The target is cystatin-B.

Target sequence: QVKAQLEEKENCKFDVFKAMSFKSQVVAGTNYFIKVHVGDDRFIHLRVFRSLPHENKPLSLAAYQANKAEHDELTYF

Starting nanobody, numbered sequentially along the chain: QVQLVESGGGLAKPGGSLRLSCVATGTLVSFNTAGWYRQAPGKDRELVAEIAKEGSTYYADSVKGRFTISRDDAKNAVYLQMSDLKSEDTAVYYCNIAELILDDYDIYDNDYWGQGTRVTVSS

Modelled complex:
């Protein structure tokens, strides 16, 4: 659900897409900040928005930071 | 499999206090975000408060300063302390607990709702 949204933004396919860790923040809905391993030593940090549950909307890729390294810390971006 | 059991509702006078509890039964994989919602007769369900796993909170403007959300991860429980109750707070209150699922191939979510507990505020 989130993978395809990133693939569209990056105009590529990811053969490896493994979320490693996340942080969360509530903002009338929830922002998830997720570290994803995309193969080799490449990582991408995602901001994924979950709307309020009664709105019954899918997760939305709101922002991302490409070209991250394994030890780059997640931030609230 | 996971069921949420709300309790603590009832009748209160204006200015009074109630404490709502929501406890998950069964096994949650990852207890991420929880919240309290309410629905007054003839109205849509609305957000009251949310709490993230890391403890950040969000409150609807109508309850800010009067209600406090909290969580006890050891008990898989979420609480709503309601103070300075007003007649406008009369509603059925629902608990929601969300899981963020980190699959080896994608990211998605799931959530659970309680059955609701009624709060009535009248003089």

All the structures and binding outcomes we look at here are computed; none has been measured.

We begin with Y108M in the binder's CDR3, where the tyrosine only grazes target Q1 and L59. The variant is built from the parent, meaning our best design so far, and is predicted to bind neither more strongly nor more weakly. Methionine still brushes L59, so the ring probably contributes little.

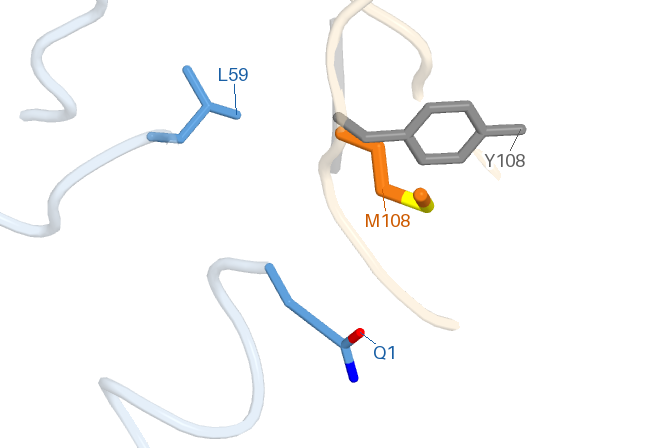
Y108M beside target Q1 and L59, with the old side chain in gray, the new one in orange and target residues in blue. In every panel, a dashed line is a polar contact in that particular model; some don't hold up in repeat predictions, and the text doesn't count them.

In CDR2, K53R replaces a lysine in faint contact with target S24. The predicted hold on the target stays about as it was. Arginine keeps the positive charge and reaches target F22, with no evident benefit.

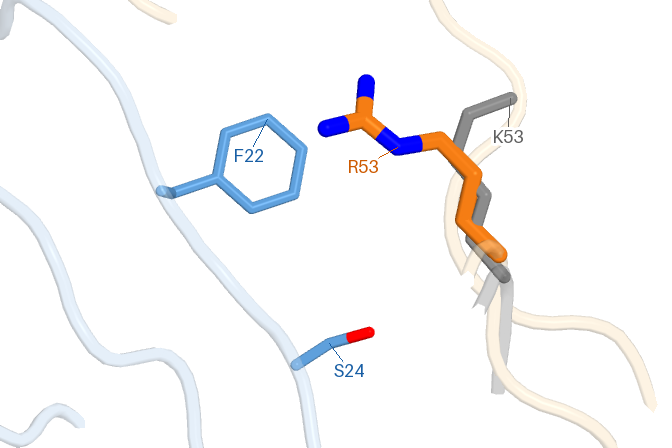
K53R with target F22 and S24.

N96L changes a CDR3 asparagine that rests against target P53. Modelled in complex, this variant seems a weaker binder. It has no reliable pose to inspect, though the branched, nonpolar leucine may fit poorly where a polar amide sat.

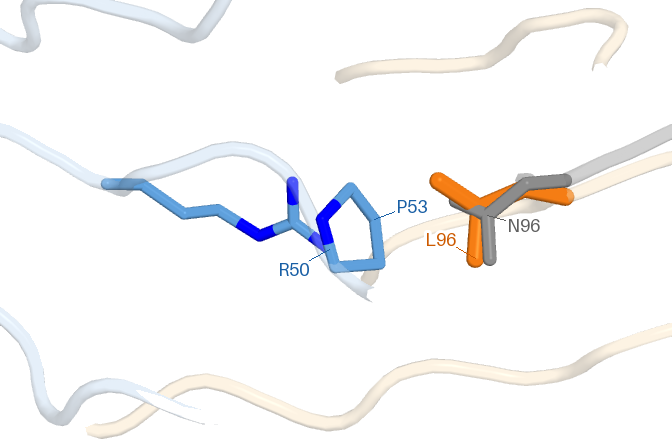
N96L with target R50 and P53.

Now take D109V, where the CDR3 aspartate lies against target R50 and L59. The prediction is an improvement, and this becomes the parent. Valine keeps both neighbors and adds target Y32, while binder T33 settles against target T30. Despite the arginine, this spot apparently suits a small hydrophobic group, which avoids the cost of burying a charge.

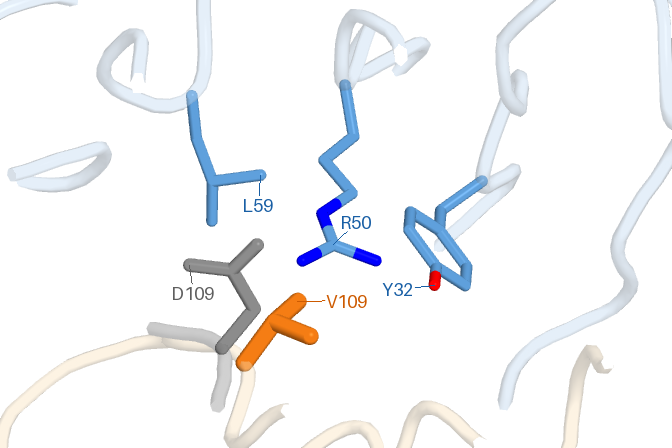
D109V with target Y32, R50 and L59.

D104E lengthens a CDR3 aspartate that skims target F17 and K18. Built on the new parent, the variant is expected to bind about equally well. Glutamate brushes only F17, and binder T33 eases off target T30. This looks like a peripheral position.

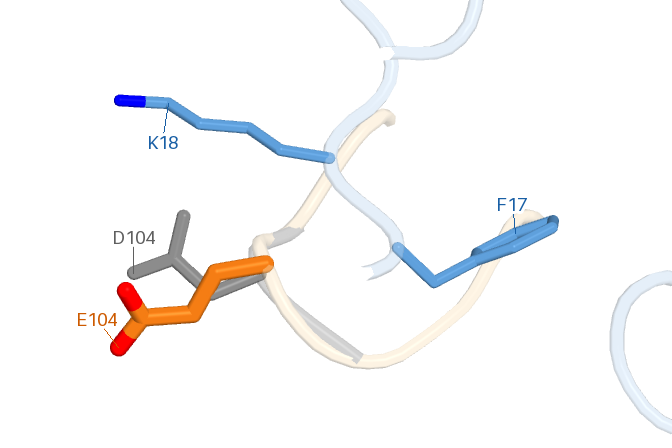
D104E with target F17 and K18.

Next is E50M. This CDR2 glutamate sits against target V26, A28 and G29 and hydrogen-bonds to the backbone of the latter two. The swap loosens the predicted hold. Methionine touches target V26, G29 and L52 but makes neither hydrogen bond, and binder L47 loses target A28. Nonpolar contact seems a poor substitute for a carboxylate that anchors this loop.

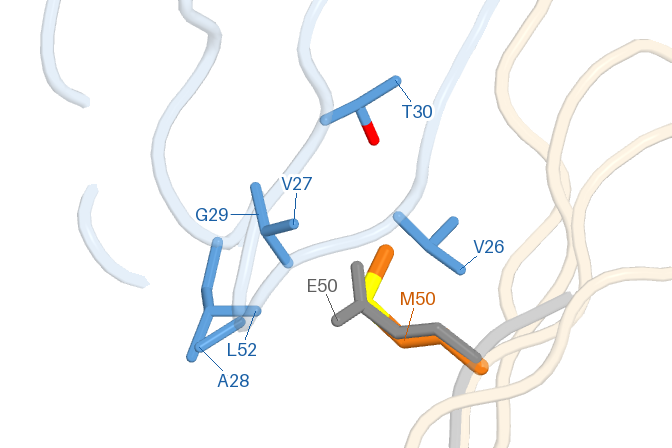
E50M with target V26 through T30 and L52.

In CDR1, T33F replaces a threonine nestled against target T30. In the model, the variant appears to be a much weaker binder. No dependable pose emerges; the likely trouble is a large ring in a space sized for threonine.

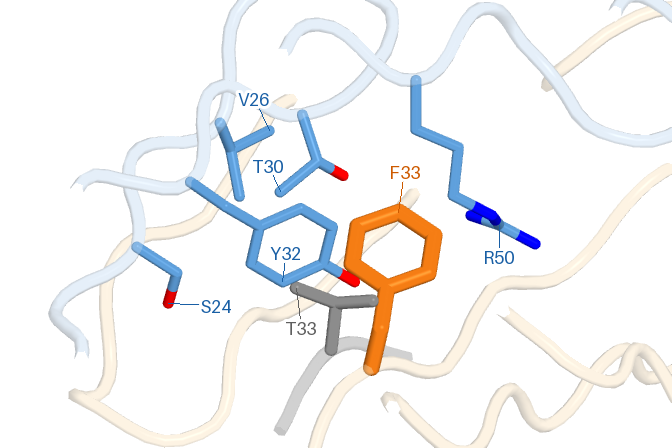
T33F with target S24, V26, T30, Y32 and R50.

A52G removes the CDR2 methyl group that meets target S24. The computed result is a neutral change. Glycine just grazes target V26, and binder L47 slips off target A28, so the methyl appears dispensable.

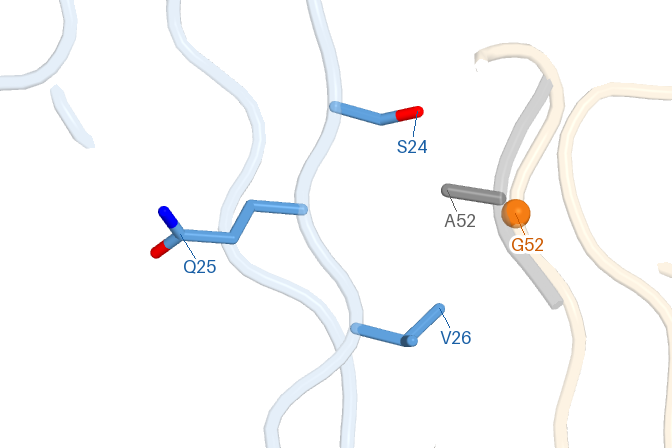
A52G with target S24, Q25 and V26.

E50D returns to the glutamate that bonds to the backbone of target A28 and G29. Made from the parent, this variant is predicted to be the weaker binder. Aspartate retains only target V26, while binder T33 and L47 lose their packing on target T30 and A28. The charge is unchanged, so the shorter chain probably cannot reach the loop's backbone.

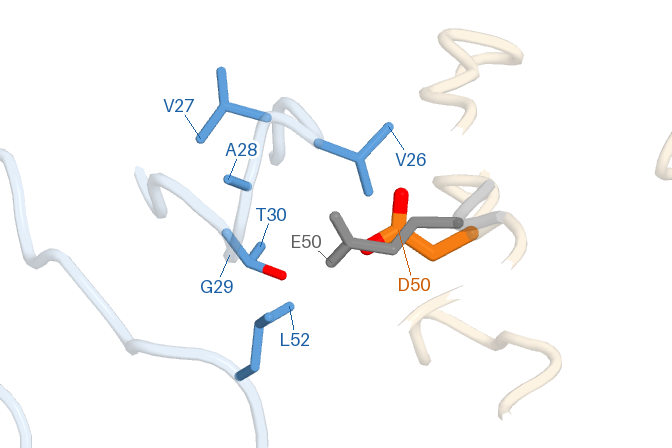
E50D with target V26 through T30 and L52.

Y105H alters a CDR3 tyrosine that lightly touches target K3 and F17. It leaves the modelled hold essentially unchanged. Histidine makes the same glancing contacts, suggesting that ring size matters little here.

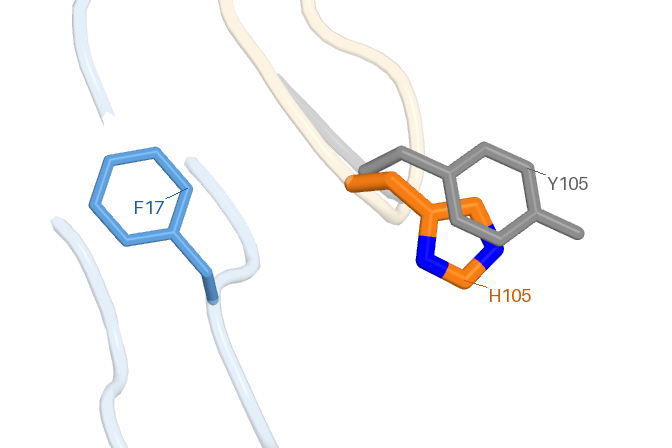
Y105H with target F17.

Y105L trades that same tyrosine, at the edge of target K3 and F17, for an aliphatic side chain. The modelled complex suggests no real difference in binding. Leucine skims the same residues, so aromaticity seems unnecessary in this parent.

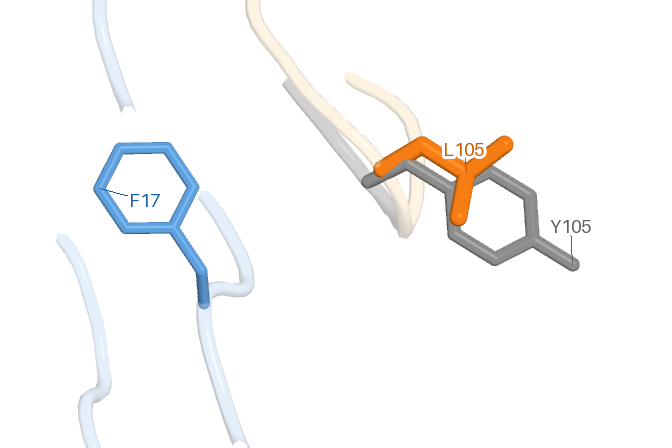
Y105L with target F17.

Next door, D106E replaces an aspartate that lies against target Q1 and K3 and hydrogen-bonds to the backbone of V2 and K3. The predicted verdict is an improvement, and we carry it forward. Yet glutamate merely grazes Q1. Binder Y105 now leans on target K3, but binder N32 loses its hydrogen bond to target Y32, and binder T33 and I107 ease off target T30 and V2. The contacts do not explain the gain.

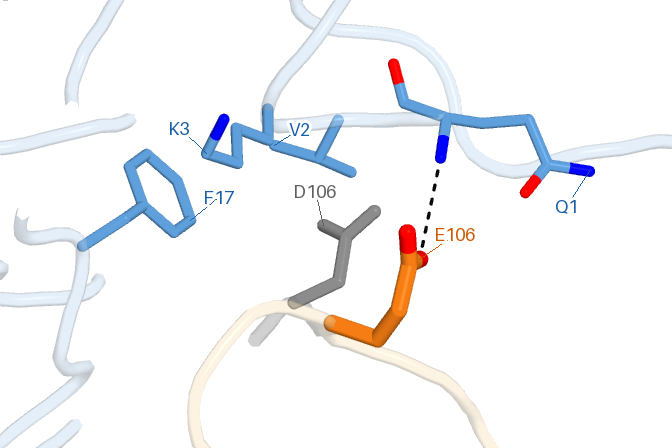
D106E with target Q1, V2, K3 and F17.

I51N changes a CDR2 isoleucine that hardly meets target V26. Built from the updated parent, the variant is computed to bind more weakly. Asparagine touches V26 just as lightly, and binder Y105 loses its packing on target K3. This isoleucine typically faces a nanobody's core, so a polar replacement may unsettle the binder itself.

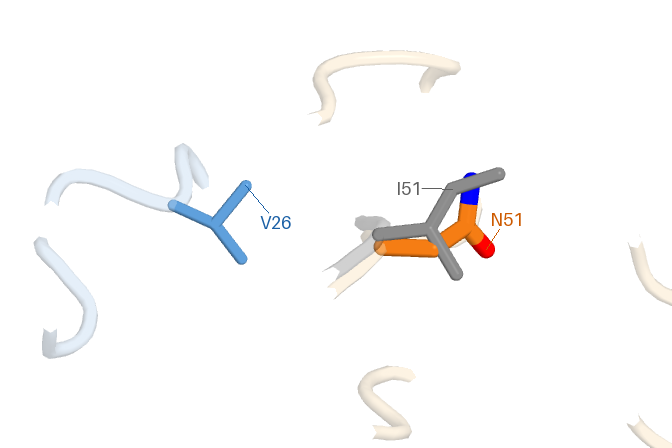
I51N with target V26.

With Y105D we revisit the tyrosine, which in the current parent rests on target K3 and F17. The swap tightens the predicted hold and gives us a new parent. Aspartate gives up F17 but stays against K3 and forms a salt bridge with it. That charge pairing plausibly supplies what histidine and leucine did not, although those were tried before D106E.

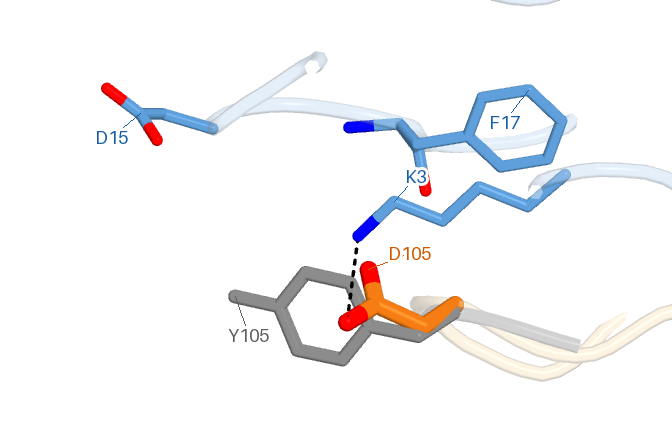
Y105D with target K3, D15 and F17.

L100W enlarges a CDR3 leucine seated against target F22 and Y32. Modelled with the target, it looks like a far weaker binder. There is no trustworthy pose, and we can only infer that the indole is too bulky for this aromatic patch.

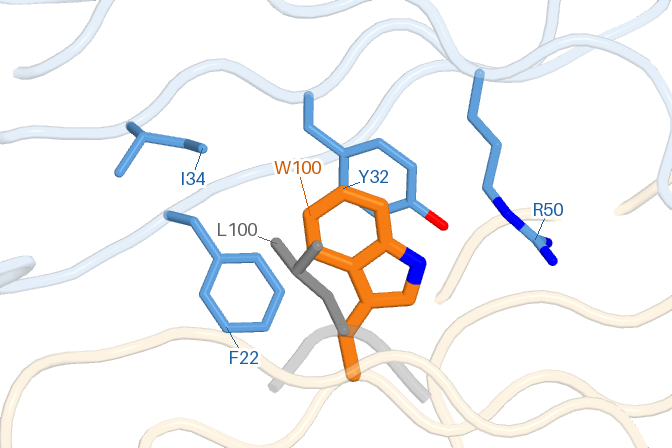
L100W with target F22, Y32, I34 and R50.

A52Y replaces the CDR2 alanine, which by now only brushes target S24 and V26. The prediction amounts to a major setback. The model cannot place the binder with confidence. Since glycine was tolerated, the position probably has little room, and a light contact need not mean empty space.

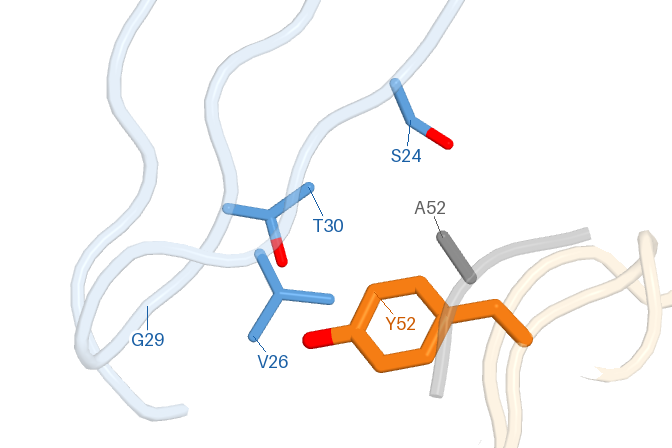
A52Y with target S24, V26, G29 and T30.

I107F changes a CDR3 isoleucine tucked among target V2, F17, A19 and I34. This variant is predicted to be neither stronger nor weaker than the parent. Phenylalanine keeps those contacts and adds target V36, and binder L102 gains target I34. However, binder V109 and W113 lose target L59 and H54, so gains and losses may cancel.

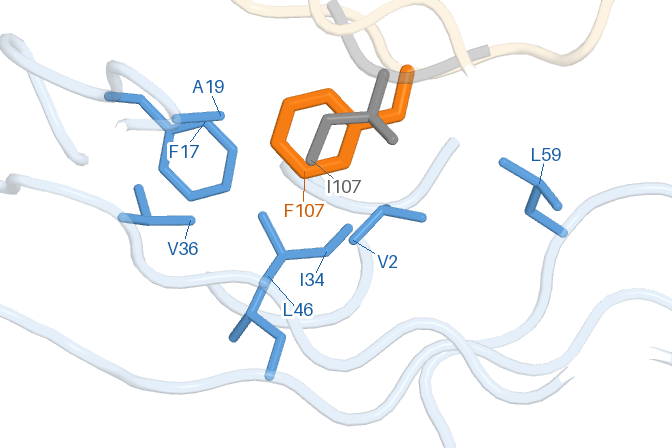
I107F with target V2, F17, A19, I34, V36, L46 and L59.

T33G strips the side chain from the CDR1 threonine, now in light contact with target S24, V26, T30 and Y32. It leaves the expected hold looser. Glycine makes no lasting contact with the target. With phenylalanine also faring poorly, this position seems to need a modest side chain that fills the gap without crowding it.

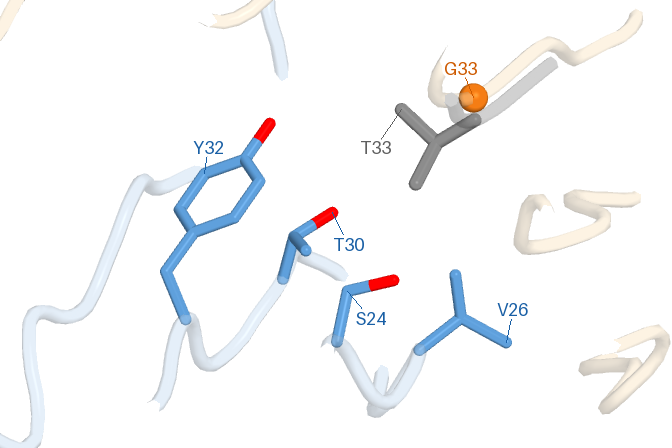
T33G with target S24, V26, T30 and Y32.

The best design overall is therefore Y105D/D106E/D109V. It is predicted to bind far better than the starting nanobody, with moderate confidence in the modelled interface.

Its sequence is: QVQLVESGGGLAKPGGSLRLSCVATGTLVSFNTAGWYRQAPGKDRELVAEIAKEGSTYYADSVKGRFTISRDDAKNAVYLQMSDLKSEDTAVYYCNIAELILDDDEIYVNDYWGQGTRVTVSS

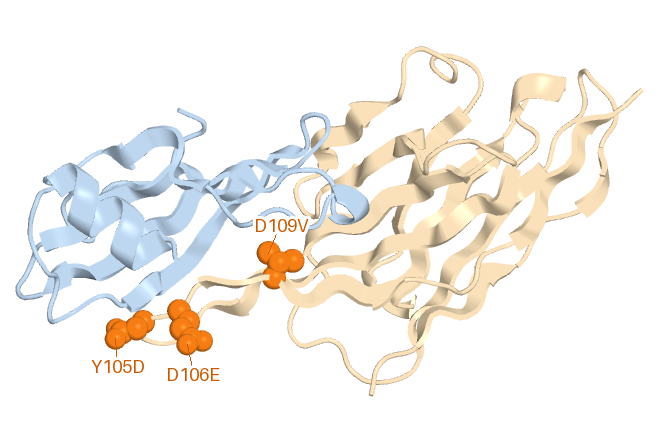
The final complex, with the target in pale blue, the binder in pale orange and the side chains changed from the start as orange spheres.

So what does this target want from a binder? At its V26 to G29 stretch, the predictions favor a glutamate at binder position 50, long enough to hydrogen-bond to the backbone. Along its nonpolar face, they favor hydrophobic side chains of the right size: binder L100 on target F22 and Y32, isoleucine or phenylalanine at 107 near target F17 and I34, and V109 against target Y32, R50 and L59. They also favor aspartate at binder 105 to pair with target K3, and glutamate at 106 for reasons that remain unclear.

Other modelled contacts were never tested by a swap. Binder E54 bonds to target S24, Y58 covers the target's V26 to A28, D111 pairs with target R50, and framework Y37 and W113 meet target P53 and H54.

The predictions argue against large rings at binder positions 33, 52 and 100, and against glycine at 33, asparagine at 51, leucine at 96, and methionine or aspartate at 50. The swaps tried at binder 53, 104 and 108 make little computed difference.